Mutating a minibinder against a DUF3828 protein

The starting design is a 94-residue minibinder that rests its first and third helices against a DUF3828 domain-containing protein from a Fermentibacteria bacterium. All structures and binding effects here are computed, with none measured in the laboratory.

Target sequence: MKALVLTVVLACSVSASPVDTAYDLLDAVAWQDGYALEDLVSSDLYSAFTEFIDQMRALRDEDPVLVESILQSRYRGRITIADFESLNDQEILGVLLGEVVVQPDEQVMRETAEMEGRTATVVIYYFNGASVSFQMVWEDGDWRITDTSLLAYLFH

Starting binder: MRRFNFRKRMIRVARRPLRVLRRKKAAIERLPDGAPGKGDYLREVEEMIDRLEDLLDFLENRDTSDEELRRRFVRDLREIFAFHKELSDFLRRQ

This is the structural model for those sequences.
């Protein structure tokens, strides 16, 4: 019992808060750091990202003209068909994050965090009236994002 | 509700561009030696990495309540962010 309690306390003492995870994602978006996503989002959400990339690669192999049309209309040519050939998943994710607009940290008015068991909801409010919401789960020793308005339109 | 540790956040904010620029340096190094701009961008990214390393040393070994340190932090990161955008555009054209 004492050893188990000590282990749990040590693990909790190194945990980031859910607000920390939200700011880390905003920062990763700002720097187009696609390598950060696997540690910031839930395994299910990350799998959805990599499945989308795999589907685009498969479609590229079947109909590259259609893929170029999709990339032009959805991402305004920010990512090209050649990029799906030459870039790894993390590099593609970084380019796609470039489509996301992030407000400067100086514009943050406040944030709220509501935690219940292994889930959390964080909302960041900006002085201009905008807000960004993050749904989270405790997974693999940290708060991980399962859904966020920040990325809502990126993969749909 | 504020649960955020600002000192830890500032260090995290500075560490990410360092990781990002190190990856982009490796990408520059993989370019052919005759590629236009390779030498200049390699020199520039090394300078920006050095500046970030110096900034991290200040953050890890200084009181983060120093107003001058915070102003330097913001100024340096803005300049490095602008460079990151330029370097990213360069690498995409390759």
């Amino acid at each position: 019992m004492k050893a188990l309690v000590l282990t749990v306390v040590l693990a909790c003492s190194v945990s980031a808060s859910p607000v920390d995870t939200a700011y880390d994602l905003l920062d990763a978006v700002a720097w187009q750091d696609g390598y950060a996503l696997e540690d910031l989002v839930s395994s299910d959400l990350y799998s959805a990202f990599t499945e989308f990339i795999d589907q685009m690669r498969a479609l590229r192999d079947e109909d590259p003209v259609l893929v170029e049309s999709i990339l032009q209309s959805r991402y305004r040519g920010r990512i090209t068909i050649a990029d799906f050939e030459s870039l790894n998943d993390q590099e593609i994710l970084g380019v796609l994050l470039g489509e996301v607009v992030v407000q400067p940290d100086e514009q943050v008015m406040r944030e709220t965090a509501e935690m219940e068991g292994r889930t959390a909801t964080v909302v960041i409010y900006y002085f201009n009236g905008a807000s960004v919401s993050f749904q989270m789960v405790w997974e693999d020793g940290d708060w991980r994002i399962t859904d966020t308005s920040l990325l809502a339109y990126l993969f749909h | 509700m504020r649960r955020f540790n600002f000192r830890k956040r500032m260090i995290r904010v500075a560490r990410r561009p360092l990781r990002v620029l190190r990856r982009k340096k490796a990408a520059i190094e993989r370019l052919p030696d005759g590629a236009p701009g390779k030498g200049d961008y390699l020199r520039e990214v090394e300078e920006m990495i050095d500046r970030l390393e110096d900034l991290l040393d200040f953050l890890e070994n200084r009181d983060t309540s120093d107003e001058e340190l915070r102003r330097r932090f913001v100024r340096d990161l803005r300049e490095i962010f602008a460079f990151h955008k330029e370097l990213s555009d360069f690498l995409r054209r390759q």

From the binder's first helix, Arg9, Arg12, Arg16 and Arg23 form salt bridges with the target's Asp105, Asp24 and Asp33. Binder residues Pro17, Ile80, Phe81 and His84 gather around the target's Trp31, while Arg92 reaches target Asp83. Each variant is made from, and compared with, the best design so far, called the template.

Would R2Y+F4H strengthen the binder's grip? Arg2 forms a salt bridge with target Glu111, while Phe4 has no lasting contact. No, predicted binding stays roughly where it was, and the template stands. The binder shifts, Tyr2 only grazes target Val19 and Asp20, and His4 stays unengaged. Binder Arg92 also leaves target Asp83 and Val95 and nears the like-charged target Arg78. The contacts do not explain why these losses cost so little.

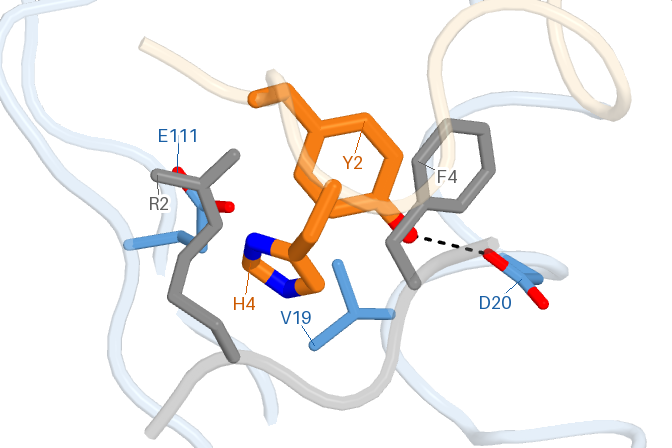
R2Y+F4H near target Val19, Asp20 and Glu111, with the old binder laid onto the new pose, old side chains gray, new ones orange and target residues blue. Each close-up shows one of several predicted models, with close polar atoms joined by dashes; the discussion ignores those that don't recur across predictions.

Suppose V13S+F81I were introduced, where Val13 brushes target Asp27 and Phe81 lies against target Ala30 and Trp31. What would happen? Binding is predicted to improve, and this variant becomes the template. Ser13 hydrogen-bonds to Asp27, and Ile81 keeps the contact with Trp31, although binder His84 loses its hydrogen bond to that residue's backbone. A hydroxyl plausibly suits a carboxylate neighbor better than valine's methyl groups do, but either mutation could be responsible.

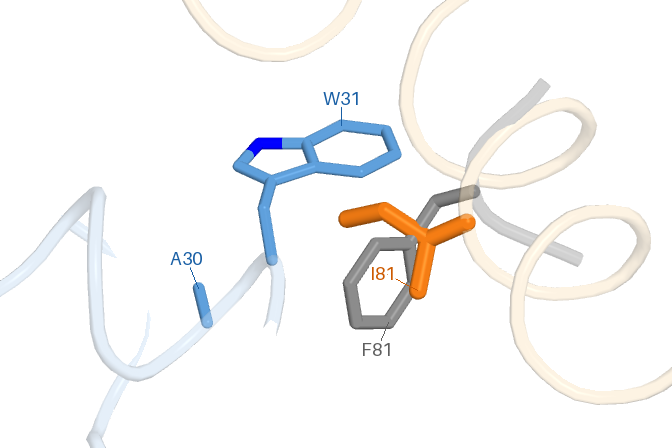
F81I beside target Ala30 and Trp31.

Does F4K+R12K weaken the interaction? In this template Phe4 rests on target Tyr23, and Arg12 lies along target Asp20 and Asp24, pairing with the latter's charge. Yes, the predicted interaction weakens greatly, and the variant is dropped. Lys4 finds no partner, Lys12 keeps only Asp20, and the binder shifts, breaking the bridge from its Arg23 to target Asp33. Losing aromatic packing and charge pairing together may unseat the first helix.

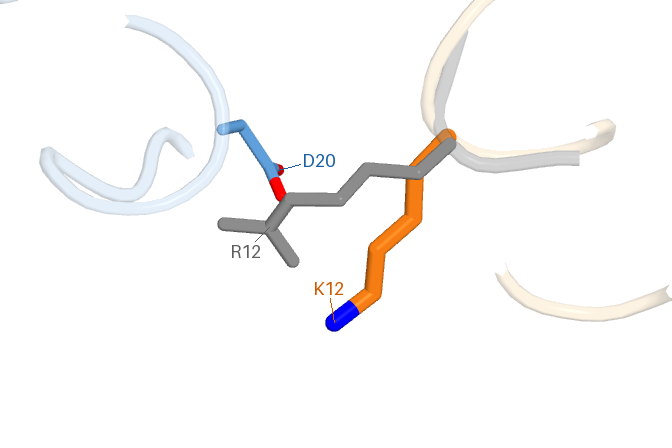
R12K beside target Asp20, with the old binder laid onto the new pose.

After R78Y, does binding go down? The binder's Arg78 paired with target Glu106 at the start, but now has no stable partner. No, predicted binding goes up, and Tyr78 joins the template. The tyrosine makes no steady contact either. Elsewhere, binder His84 regains its hydrogen bond to the target's Trp31 backbone, and binder Arg16 leaves target Ala28. Any benefit is presumably indirect.

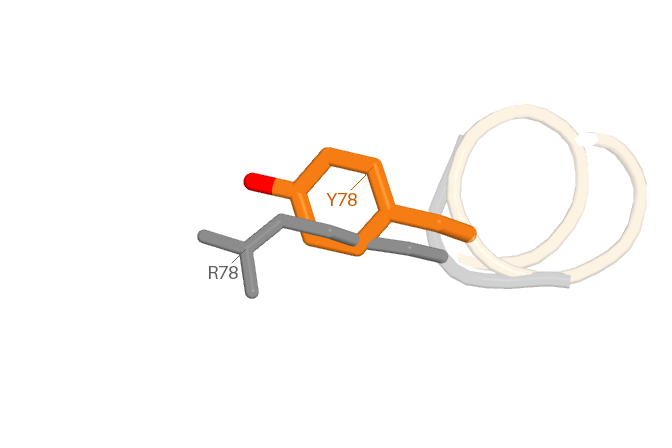
R78Y, with no target residue close enough to draw.

Would L77M+R92N tighten the grip? Leu77 skims target Trp31, while Arg92 bridges to target Asp83, hydrogen-bonds to the backbone of target Arg78 and leans on Val95. No, the modelled grip is far weaker, so neither mutation stays. Met77 settles against Trp31, but Asn92 loses its hold, and binder Arg9 loses its bridges to target Asp27 and Asp105. Short, neutral asparagine is a plausible cause, yet Arg92 lost some of these contacts harmlessly in the first variant, and Met77 may contribute.

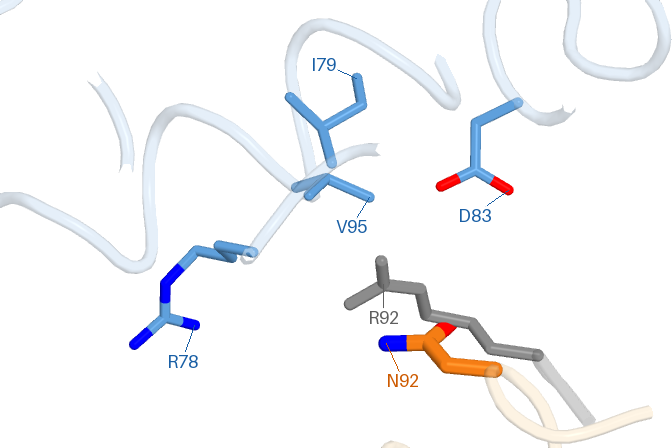
R92N with target Arg78, Ile79, Asp83 and Val95.

What if P17L+R23K were introduced? Pro17 sits against target Trp31, and Arg23 pairs with target Asp33 while lying on Tyr35. Binding would probably weaken sharply, and the template is unchanged. The binder cannot be placed reliably on the target, so there are no new contacts to read, and this variant alone cannot separate the mutations.

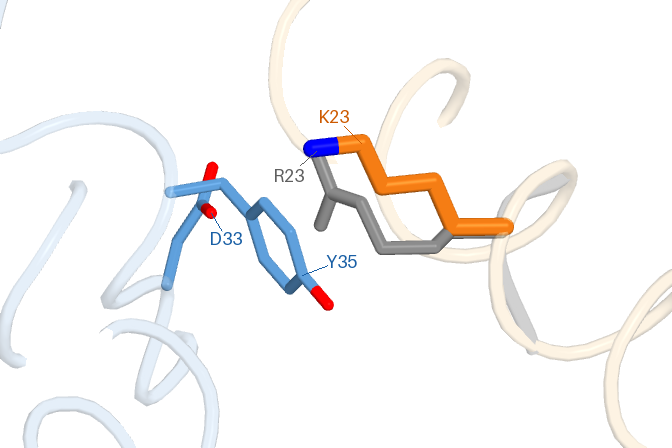
R23K near target Asp33 and Tyr35, with the variant laid onto the earlier design's pose.

Does R23K alone, at that same contact with target Asp33 and Tyr35, weaken the interaction? Yes, the predicted loss is again large, and Arg23 stays. With no trustworthy pose here either, R23K is enough to explain the previous result, leaving the effect of P17L unknown. Lysine keeps the charge, so what matters is probably arginine's reach or its flat guanidinium group, which can lie against an aromatic ring.

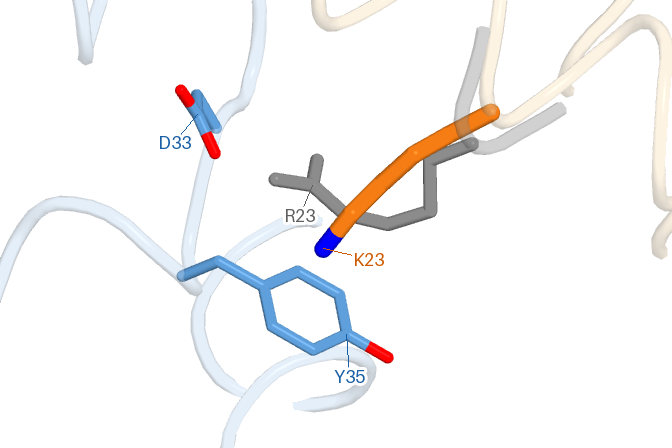
R23K with target Asp33 and Tyr35.

With V74F+I80E, does binding fall? Val74 lightly touches target Glu106, and Ile80 presses against target Trp31. Yes, predicted binding falls steeply, and the variant is set aside. Phe74 holds nothing and Glu80 only grazes Trp31, despite gains elsewhere that include a bridge from binder Lys8 to target Asp20. A carboxylate is likely a poor substitute for hydrophobic packing on an indole ring, although Phe74 may share the blame.

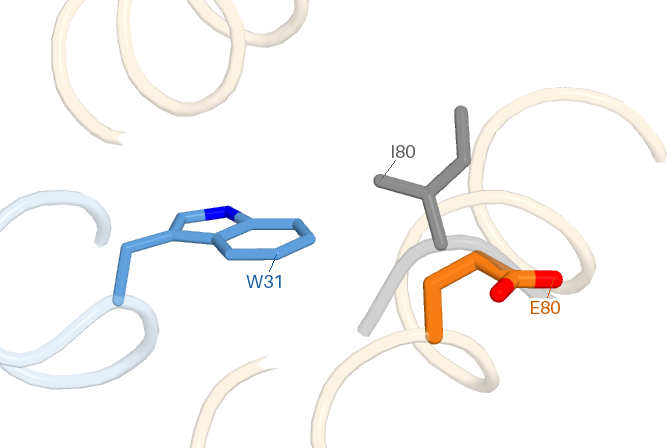
I80E beside target Trp31.

Would R9E strengthen the grip? Arg9 lies on target Tyr23 and forms salt bridges with target Asp27 and Asp105. No, the computed grip weakens drastically, so the template keeps Arg9. No dependable bound arrangement emerges. Reversing the charge among these aspartates probably turns attraction into repulsion.

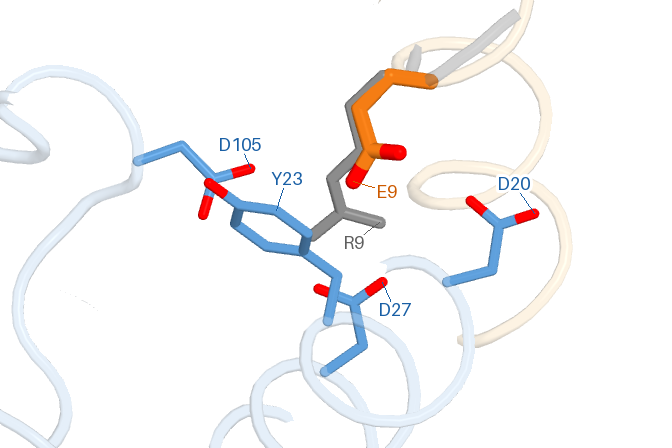
R9E near target Asp20, Tyr23, Asp27 and Asp105, with the variant laid onto the earlier design's pose.

Suppose P17G removed the proline ring that rests on target Trp31. What would follow? Binding would likely improve, and this variant is the new template. Gly17 hardly touches Trp31, but binder Ser13 now hydrogen-bonds to it through both side chain and backbone, and binder Lys8 bridges to target Asp20. Binder Arg9 gives up target Asp27, and Arg12 leaves Asp20. Proline distorts helices and takes up room, so removing it may let the turn carrying Ser13 settle against the tryptophan.

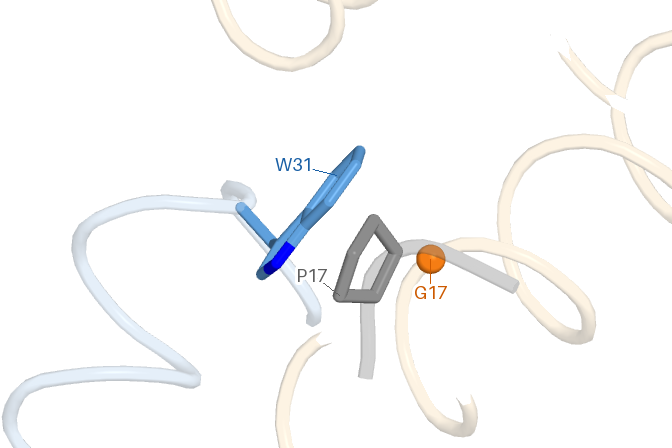
P17G beside target Trp31.

Does R12K on its own weaken the interaction, given that Arg12 pairs with target Asp24? No, the predicted interaction is essentially unaffected, and the template stays. Lys12 makes the same salt bridge, so a positive charge seems sufficient here. This points to F4K, or the combination, in the earlier loss, though the template has changed since then.

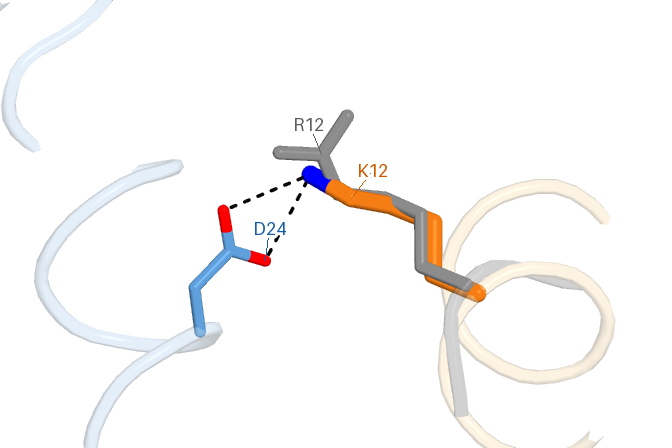
R12K with target Asp24.

After H84N, does binding drop? His84 lies against target Trp31 and hydrogen-bonds to its backbone. No, it stays level in the prediction, and His84 is retained. Asn84 preserves both interactions, probably because its amide can stand in for histidine's ring nitrogen. Meanwhile, binder Val20 meets Trp31 and binder Lys85 leaves target Gln32.

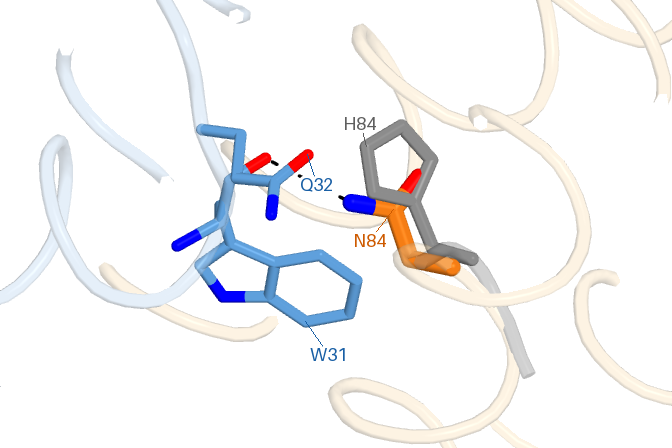
H84N with target Trp31 and Gln32.

Would F4E+A35V improve the grip? In this template neither Phe4 nor the binder's loop residue Ala35 holds the target. No, modelled binding is about the same, and neither mutation is kept. Both replacements stay unengaged, though binder Phe6 now meets target Asp105. Position 4 seems tolerant when it is not touching the target.

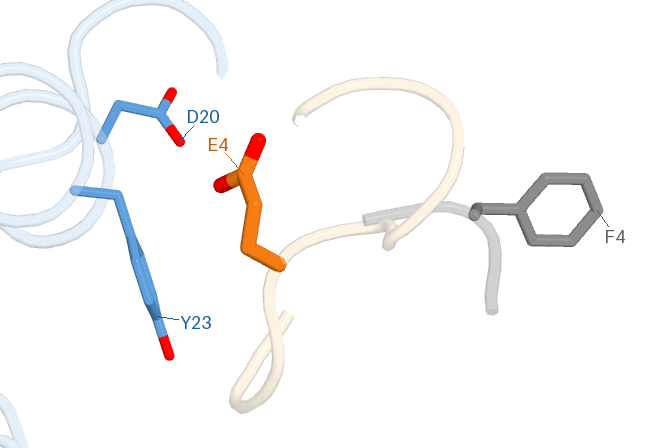
F4E near target Asp20 and Tyr23, with the old binder laid onto the new pose.

What would L42M do, given that Leu42, in the binder's second helix, has no stable target contact? Probably very little to binding, and the template stands. Met42 also stays clear of the interface, where one hydrophobic side chain can plausibly replace another unnoticed.

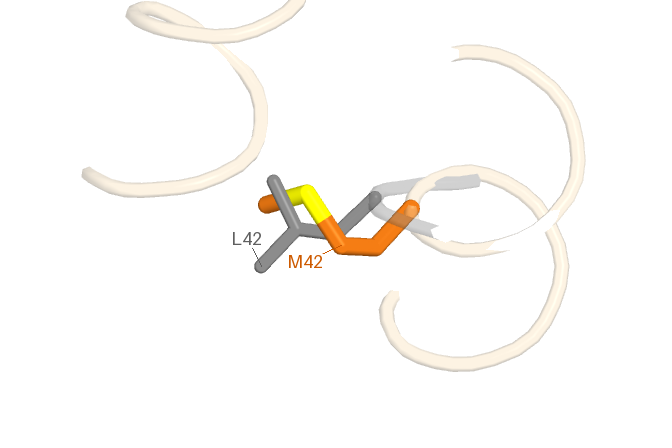
L42M, with no target residue near enough to show.

Does I80V, shortening a side chain that presses on target Trp31, weaken the interaction? No, the computed interaction hardly changes, and Ile80 remains. Val80 still lies against the ring. Taken with the Glu80 variant, this suggests that hydrophobic character matters more here than exact size.

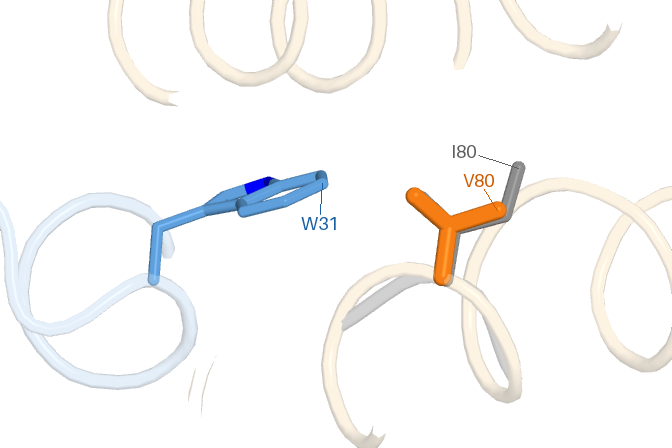
I80V against target Trp31.

Does binding go down after D63G, in a binder loop where Asp63 has no target partner? No, it is predicted to stay level, and the template is unchanged. Gly63 has no partner either, so this charge appears to matter little to the interface.

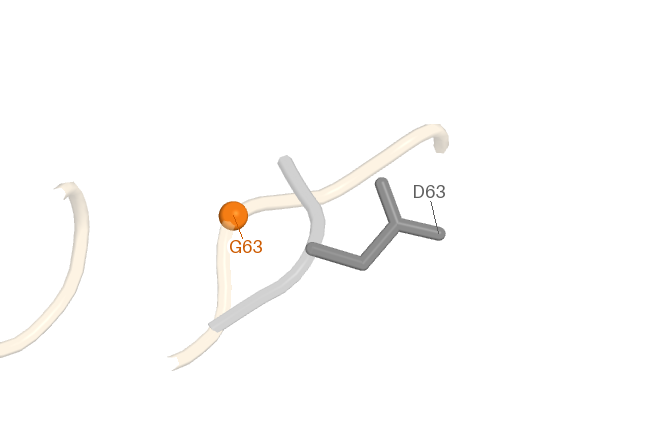
D63G, with no target residue within drawing range.

Would L52M strengthen the grip? Leu52, in the second helix, just reaches target Trp31. No, expected binding stays about where it was, so Leu52 is kept. Met52 does rest against Trp31, as does binder Val20, but added contact evidently need not bring a predicted gain.

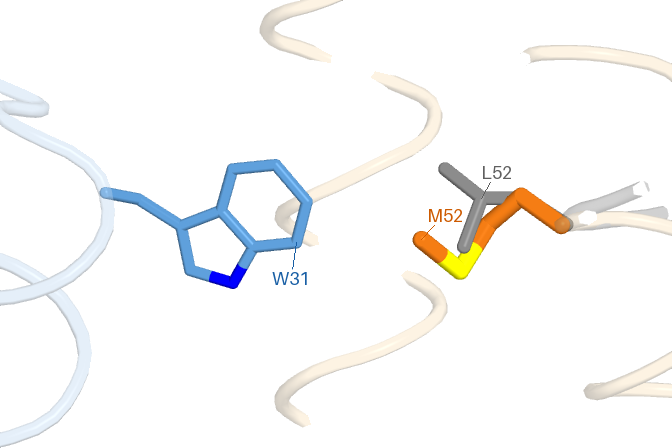
L52M beside target Trp31.

Suppose L52V shortened that same leucine at the edge of target Trp31. What then? Binding would probably change little, and the template stays. Val52 no longer reaches the target, while binder Val20 again meets Trp31. With both replacements tolerated, position 52 looks peripheral.

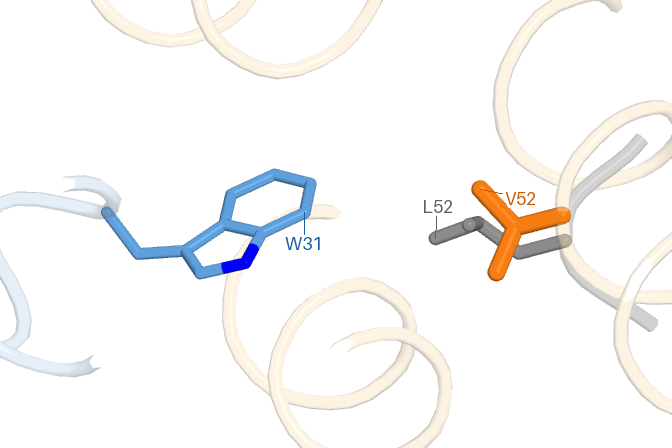
L52V near target Trp31.

The best design overall carries V13S+F81I+R78Y+P17G. It is predicted to bind far better than the starting design, with a confidently modelled interface.

Final binder: MRRFNFRKRMIRSARRGLRVLRRKKAAIERLPDGAPGKGDYLREVEEMIDRLEDLLDFLENRDTSDEELRRRFVRDLYEIIAFHKELSDFLRRQ

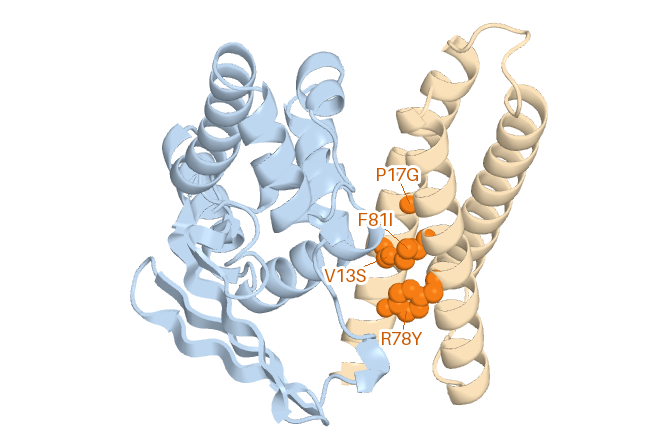
The whole final complex, with the target pale blue, the binder pale orange and side chains that differ from the start as orange spheres.

So what does this target want? The predictions favor positive side chains along the binder's first helix, facing the target's Asp20, Asp24, Asp27, Asp33 and Asp105. They favor arginine at binder positions 9 and 23, which also lie against target Tyr23 and Tyr35, while lysine serves equally at 12. Arg16 and Arg92 are well connected, though neither was tested alone.

Around the target's Trp31, the predictions favor hydrophobic side chains at binder positions 77, 80 and 81, a hydrogen-bond donor such as histidine or asparagine at 84, and glycine over proline at 17. Serine at 13 links target Asp27 and Trp31, though it arrived together with Ile81. Tyrosine at binder position 78 is favored for reasons the contacts leave open. The clearest things to avoid are a negative charge at binder position 9 and lysine at 23. On the weaker evidence of paired mutations, the predictions also argue against glutamate at 80, asparagine at 92 and lysine at 4.